Student: The binder covers an acidic surface on a bacterial DUF1292 domain-containing protein, spanning an aspartate-rich loop, a helix and strands bearing tyrosines.

The target sequence is: MANENKKFVLCIENKDCDDLEIRKVYLVVPDLESEADGYLRIIDESGEDYLYPNSYFIPLQLSDEIKEVLSVSK

The starting nanobody is: EVQLVESGGGLVQAGGSLRLSCAASGFRVRHNPMGWYRQAPGKQRVVVASINHYGTTNYPDSVKGRFTISRDNAKNTVYLQMNSLKPEDTAVYYCAKINQKMTIVDHWGQGTQVTVSS

Folding the sequences together gives this model.
Amino acid sequence: MANENKKFVLCIENKDCDDLEIRKVYLVVPDLESEADGYLRIIDESGEDYLYPNSYFIPLQLSDEIKEVLSVSK
Amino acid sequence: EVQLVESGGGLVQAGGSLRLSCAASGFRVRHNPMGWYRQAPGKQRVVVASINHYGTTNYPDSVKGRFTISRDNAKNTVYLQMNSLKPEDTAVYYCAKINQKMTIVDHWGQGTQVTVSS
Repeated sequence: MANENKKFVLCIENKDCDDLEIRKVYLVVPDLESEADGYLRIIDESGEDYLYPNSYFIPLQLSDEIKEVLSVSK
Repeated sequence: EVQLVESGGGLVQAGGSLRLSCAASGFRVRHNPMGWYRQAPGKQRVVVASINHYGTTNYPDSVKGRFTISRDNAKNTVYLQMNSLKPEDTAVYYCAKINQKMTIVDHWGQGTQVTVSS
């Protein structure tokens, strides 16, 4: 049985979204409804989730080892 | 480009009602916190209604029960319904796009004058 893999994105833009940090890696929370509107739901260091335009990010293809390290960090 | 265009302001007698509209472009109101602020002459601009990205609304006590923020996601428009208006509600009202953490305003509208006569 396949487990759902965590997805990470790199922020490349923060125009009109000053709370978003360029060159920071963010964990994506799956949210199909928001993704249909062109938004990604992102978790920040506080553990809270927020919505930003998907064009502000590029997806990262990370090894399972790197994903595990990023997922433990708080 | 983010744009916020307010309408619906004007002159109204005390006890009356007005509905302000804020047509947004360049982002989706469904996914972004929004607010209505007002500024009376010589005073600071203050929030009178907000709605977060989950749709939760908040109001200061001075307007709670009289003002209602809402949105029409299909029209990408935010409203402020103002009832039981008082002369102290006289101000320029501004639509605002607020950051996700609700700590700063990302973009302001031009403002619309509301004048409540006694």

How do they meet?

Tutor: Numbering each chain sequentially, without an antibody scheme, the binder's CDR1 loop meets target Glu33, Ser34 and Asp37 on the helix, plus Tyr39 and Leu51 on the strands. CDR2 reaches target Asp49 and Tyr50, while CDR3 spans the strands and the target loop from Asp16 to Asp19. All structures and outcomes here are computed predictions, untested by experiment.

Student: Is the first trial, N32D, favourable for binding?

Tutor: No, it is predicted to be unfavourable. Binder Asn32 hydrogen-bonds to target Tyr39, whereas the aspartate variant has no reliable placement. Replacing an amide with a negative charge probably suits this acidic surface poorly. The start remains the incumbent, our best design so far.

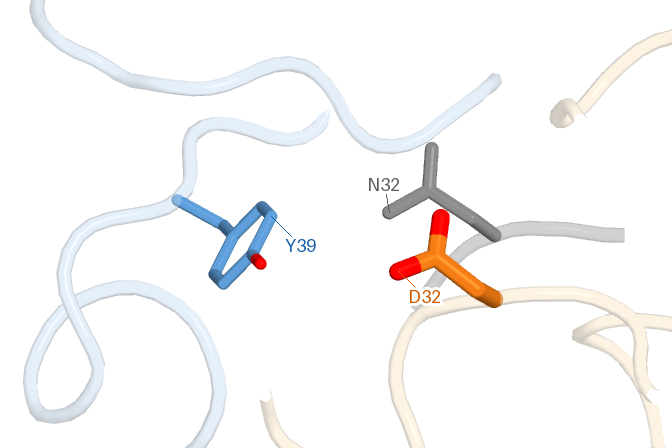
N32D is shown beside target Tyr39, with the old side chain gray, the new one orange and target residues blue. Throughout, dashed lines are the polar contacts of just the one model drawn; the discussion ignores those that don't recur across predictions.

Student: Does K97W/K101L weaken or strengthen binding?

Tutor: It weakens predicted binding and is dropped. In CDR3, Lys97 hydrogen-bonds to the backbone of target Asp16, while Lys101 lies against target Asp19 and Tyr50 and forms a salt bridge with Asp44. The variant cannot be placed confidently. Losing positive charge may hurt, but neither mutation is isolated.

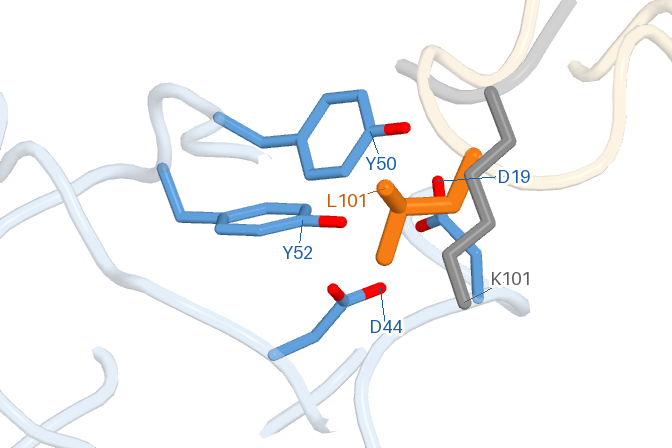
K101L is overlaid on the earlier design's pose, near target Asp19, Asp44 and Tyr50.

Student: Is R28L/D106E affinity-enhancing, affinity-reducing or affinity-neutral?

Tutor: Affinity-enhancing in the model, so both mutations enter the incumbent. In CDR1, Leu28 keeps arginine's packing and backbone hydrogen bond with target Tyr39 and also touches Asp37, which gains a salt bridge from binder Arg30. In CDR3, Glu106 still sits near negative charge, but its extra length apparently allows a hydrogen bond to the backbone of target Asp18. Either mutation could be responsible.

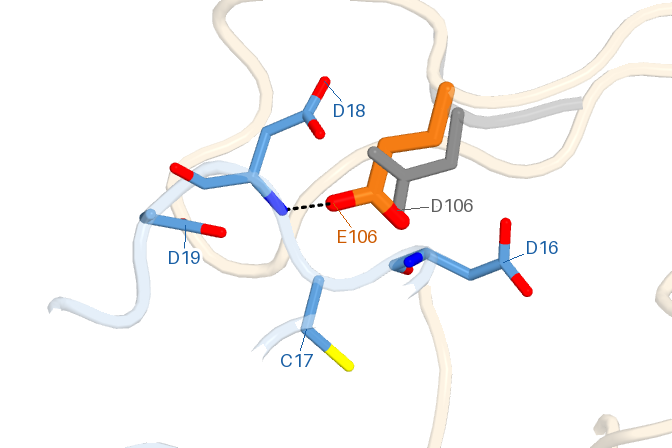
D106E is shown beside the target loop from Asp16 to Asp19.

Student: If H31Y were the only difference from the incumbent, would binding stay the same?

Tutor: No, it is predicted to increase, and the mutation is kept. Like histidine, binder Tyr31 nestles against target Ser34, Asp37, Tyr39 and Leu51 and hydrogen-bonds to Asp37. The unchanged partners don't explain the gain, though the larger ring may fill the space better.

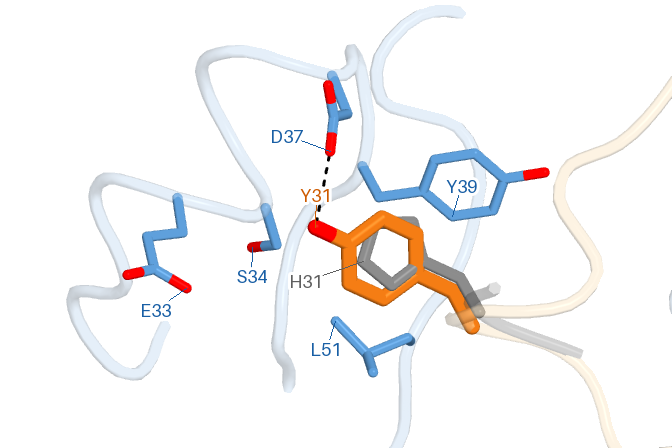
H31Y is shown among target Ser34, Asp37, Tyr39 and Leu51.

Student: Is N32F/E106I a favourable change?

Tutor: No, the prediction is strongly unfavourable. Binder Phe32 and Ile106 rest against target Tyr39 and Asp16 respectively, giving up the hydrogen bonds to Tyr39 and the Asp18 backbone. Binder Leu28, Lys97 and Asn99 lose hydrogen bonds too, suggesting that nonpolar contact cannot make up for so broad a loss.

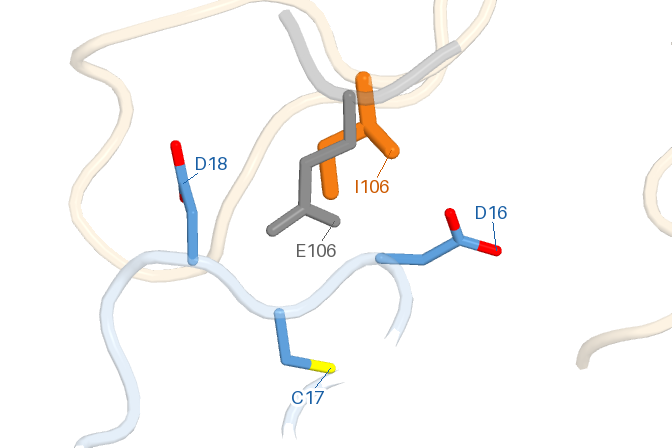
E106I is shown with target Asp16, Cys17 and Asp18.

Student: Does L28Y/Y54S strengthen binding or weaken it?

Tutor: It greatly weakens modelled binding. Binder Tyr28 keeps leucine's packing but loses the backbone hydrogen bond to target Tyr39. In CDR2, Ser54 seems too short to replace tyrosine's hydrogen bond to target Asp49. Salt bridges to target Asp37 and Glu45 also disappear, and the blame cannot be divided.

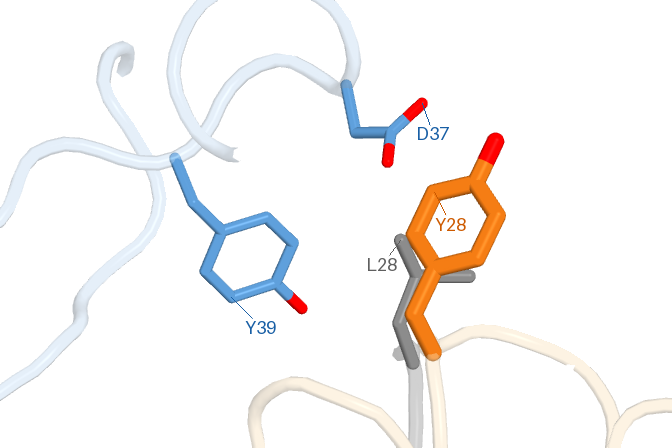
L28Y is shown beside target Asp37 and Tyr39.

Student: How would you categorise Y31H/E106K?

Tutor: As sharply affinity-reducing, by prediction. Binder His31 keeps the same partners but undoes an earlier gain. Binder Lys106 trades the hydrogen bond to target Asp18's backbone for a salt bridge with that residue, while binder Leu28, Lys97 and Asn99 lose hydrogen bonds. An added charge pair does not guarantee improvement.

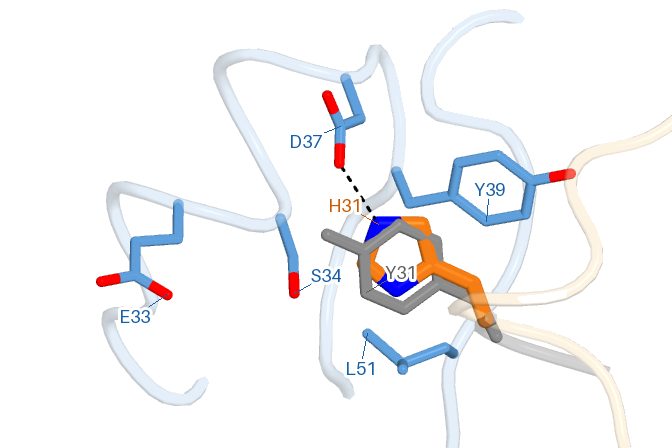
Y31H is shown among target Ser34, Asp37, Tyr39 and Leu51.

Student: With only F27K/Y31H changed, would binding hold steady?

Tutor: No, it is expected to fall steeply, and no dependable bound arrangement emerges. Binder Phe27 only grazes target Tyr39, but its ring might support the shape of CDR1. That is uncertain, because the preferred binder Tyr31 is removed at the same time.

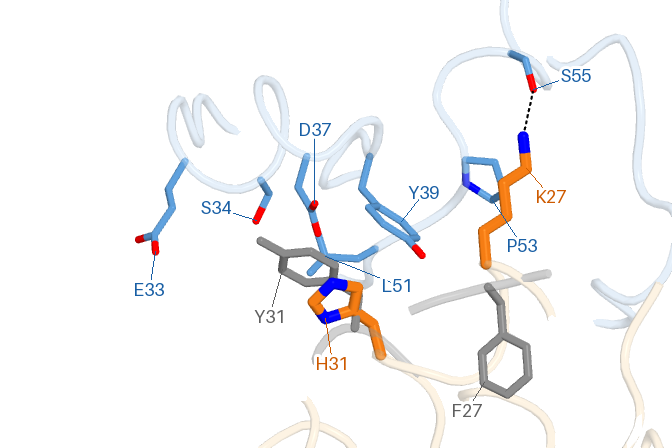
F27K/Y31H is shown with target residues including Asp37, Tyr39, Leu51 and Pro53.

Student: Would F27R/Q100M be favourable?

Tutor: No, it is computed to be highly unfavourable, with no trustworthy placement. Besides losing the Phe27 ring, the binder loses Gln100 in CDR3. That residue lies across target Tyr50, Leu51 and Tyr52, hydrogen-bonds to Leu51's backbone and uses its own backbone to bond to Asp19. Methionine has similar length but no amide, which may matter.

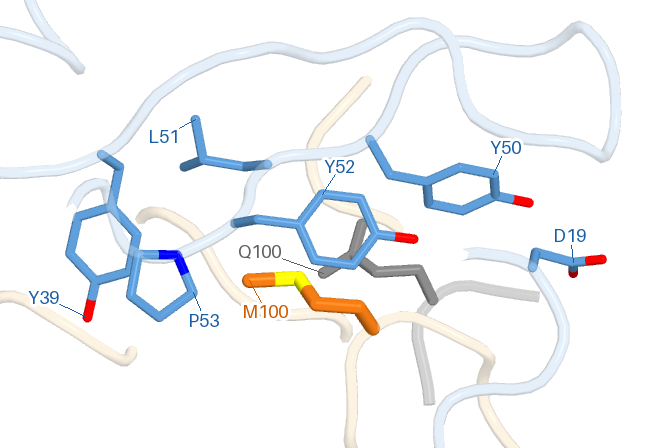
Q100M is shown near target Asp19, Tyr50, Leu51 and Tyr52.

Student: Does E106M weaken or strengthen binding?

Tutor: Neither; predicted binding is about steady, and the incumbent stays. Binder Met106 leans on target Asp16 and Asp18 without glutamate's hydrogen bond. Binder Lys97 loses its bond to target Asp16, and binder Asn99 switches from target Asp19 to Asp18. Relief of charge repulsion may offset the losses.

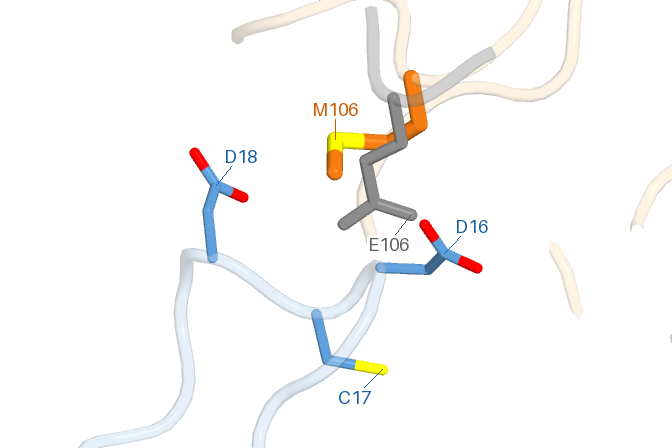
E106M is shown beside target Asp16, Cys17 and Asp18.

Student: Which affinity category fits Y31W/H53I?

Tutor: Roughly affinity-neutral in the model, so it is not adopted. Binder Trp31 preserves tyrosine's contacts and adds packing against target Glu33. Binder His53 touches target Tyr50 and bonds to the Asp49 backbone, whereas isoleucine merely brushes Leu51. Binder Tyr54 switches from target Asp49 to Arg41, and the salt bridge to target Asp37 goes. Both mutations may be tolerated, or their effects may cancel.

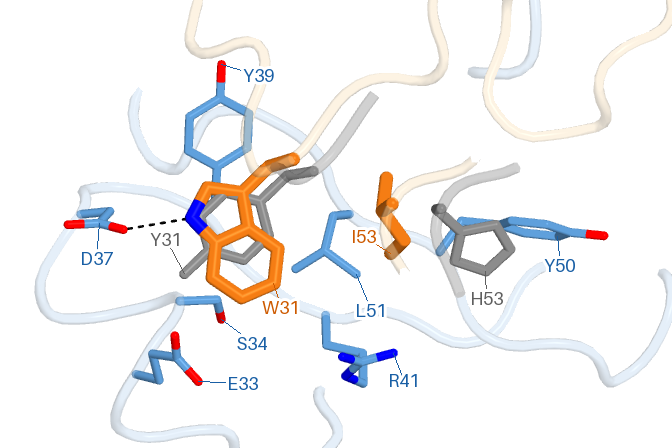
Y31W/H53I is shown with target Glu33, Asp37, Tyr39, Tyr50 and Leu51.

Student: If Q100K were the sole difference, would binding remain the same?

Tutor: No, a large decrease is predicted, and the model finds no convincing complex. Even on an acidic target, lysine apparently cannot replace binder Gln100, whose neutral amide suits packing on the strand and bonding to the backbone of target Leu51.

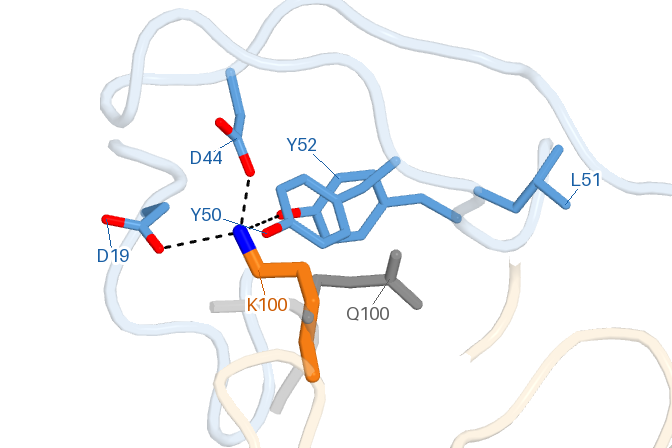
Q100K is shown near target Asp19, Asp44, Tyr50, Leu51 and Tyr52.

Student: Is I104S/H107K favourable for binding?

Tutor: Yes, it is predicted to be favourable, and both CDR3 mutations join the incumbent. Binder Ile104 hardly reaches target Asp18, whereas serine hydrogen-bonds to it. Binder His107 touches and hydrogen-bonds to target Asp16, but lysine makes no lasting contact, and binder Lys101 loses a salt bridge to target Glu45. The hydroxyl may help, as may longer-range attraction from the added positive charge; this trial cannot separate them.

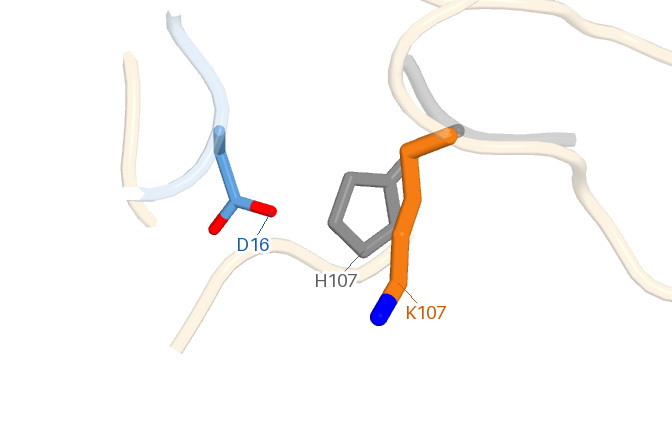
H107K is shown beside target Asp16.

Student: Does K101R make binding weaker or stronger?

Tutor: Weaker, according to the prediction. Binder Arg101 retains lysine's packing and backbone hydrogen bond, but its salt bridge is with target Asp19 instead of Asp44. Binder Ser104 also loses its bond to target Asp18. Since the charge is unchanged, side-chain shape probably matters.

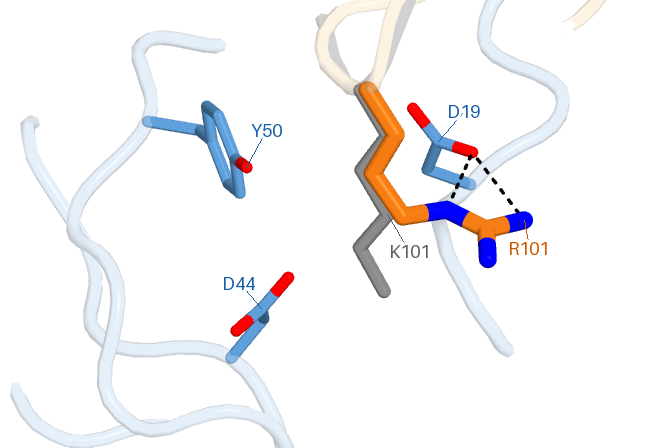
K101R is shown with target Asp19, Asp44 and Tyr50.

Student: Is H53Y enhancing, reducing or neutral for affinity?

Tutor: About neutral, as modelled, so histidine stays. In this incumbent, binder His53 simply rests on target Tyr50. Tyrosine instead touches target Leu51 and hydrogen-bonds to Arg41. Binder Tyr54 and Ser104 lose their hydrogen bonds, and binder Gln100 its packing on target Leu51, so gains and losses plausibly balance.

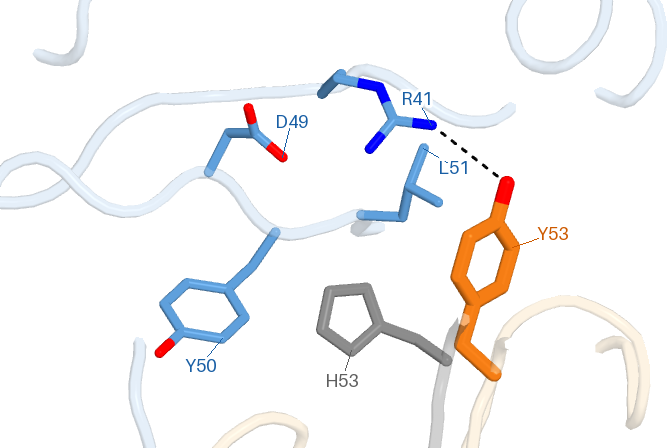
H53Y is shown among target Arg41, Asp49, Tyr50 and Leu51.

Student: Would binding remain the same with E106N alone?

Tutor: Yes, it is expected to stay much the same, and the incumbent stands. Binder Glu106 lies along target Asp16 to Asp18 and bonds to the Asp18 backbone, despite nearby like charges. Asparagine packs only against Asp16 but hydrogen-bonds to Asp18 without that repulsion. Binder Arg30 also gains packing on target Glu33. Negative charge seems dispensable at this position.

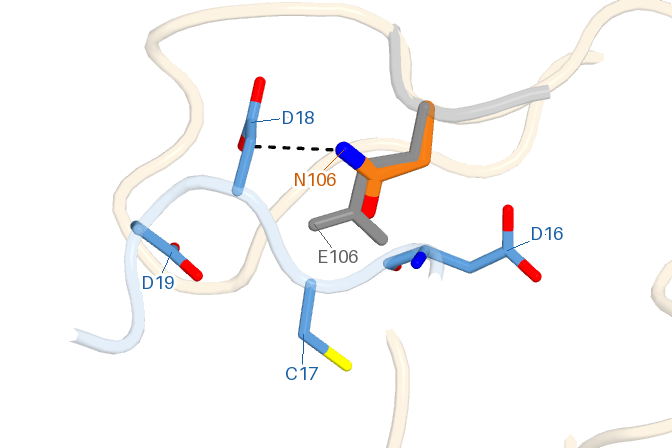
E106N is shown beside the target loop from Asp16 to Asp19.

Student: Could Y31N/Y54R be a favourable change?

Tutor: No, it is very unfavourable in the prediction. Binder Asn31 still hydrogen-bonds to target Asp37, but loses tyrosine's packing on Ser34 and Asp37 and its bond to the Glu33 backbone. Binder Arg54 replaces a hydrogen bond to target Asp49 with a salt bridge, yet approaches the positive target Arg41. Lost packing and repulsion could both contribute.

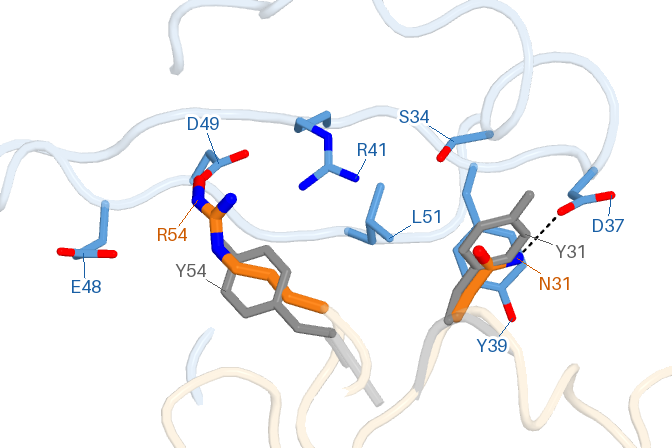
Y31N/Y54R is shown with target Ser34, Asp37, Tyr39, Arg41 and Asp49.

Student: Does N99Q weaken or strengthen binding?

Tutor: It weakens predicted binding greatly. Binder Asn99 hydrogen-bonds to target Asp18 and sits against Asp19. Glutamine keeps only the packing, and binder Ser104 loses its bond to target Asp18 as well. The extra methylene probably pushes the amide out of position.

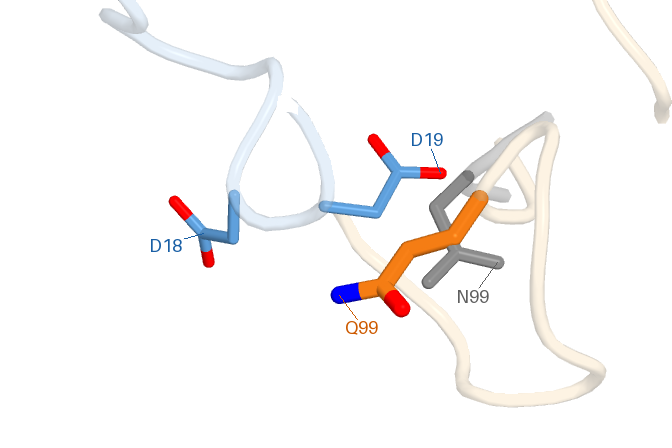
N99Q is shown beside target Asp18 and Asp19.

Student: Which variant ranks highest overall?

Tutor: The one carrying R28L/H31Y/I104S/D106E/H107K. It is predicted to bind far better than the start, with moderate confidence in its modelled interface.

Its sequence is: EVQLVESGGGLVQAGGSLRLSCAASGFLVRYNPMGWYRQAPGKQRVVVASINHYGTTNYPDSVKGRFTISRDNAKNTVYLQMNSLKPEDTAVYYCAKINQKMTSVEKWGQGTQVTVSS

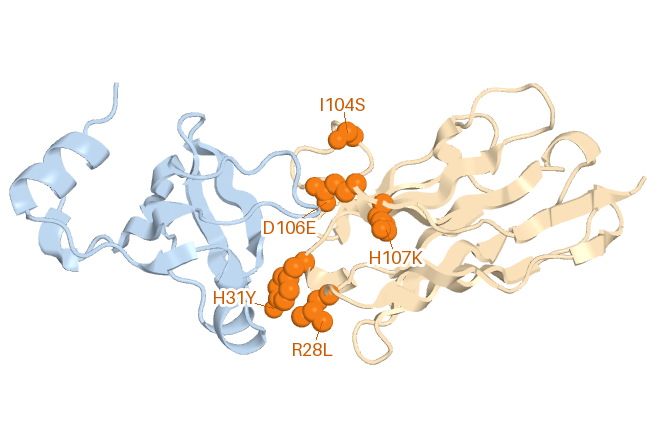
The whole final complex is shown with the target pale blue, the binder pale orange and side chains that differ from the start as orange spheres.

Student: What does this target want from a binder?

Tutor: In CDR1, the predictions favour a large, hydrogen-bonding aromatic at position 31, between the target's helix and strands, and a neutral amide at 32 facing target Tyr39. Binder Arg30 pairs with the helix's acids, and Leu28 adds packing, though its benefit is seen only alongside another mutation.

In CDR3, they favour closely fitted polar side chains: Asn99 against target Asp18, Gln100 along target Tyr50 to Tyr52, and Lys101 reaching target Asp44. Binder Ser104 and Lys107 are favoured as a pair. There is more freedom at binder position 106, where glutamate, methionine and asparagine fare similarly, and at 53, which accepts histidine or tyrosine.

The predictions argue against an acid at binder position 32, a smaller residue at 31, or lysine at 100. Replacing binder Phe27, Tyr54 or Lys97 also looks risky, though that evidence comes only from paired mutations. Positive charge alone is not enough for this acidic surface, and even conservative swaps at binder positions 99 and 101 cost predicted affinity, so the length and shape of each polar side chain deserve as much care as its charge.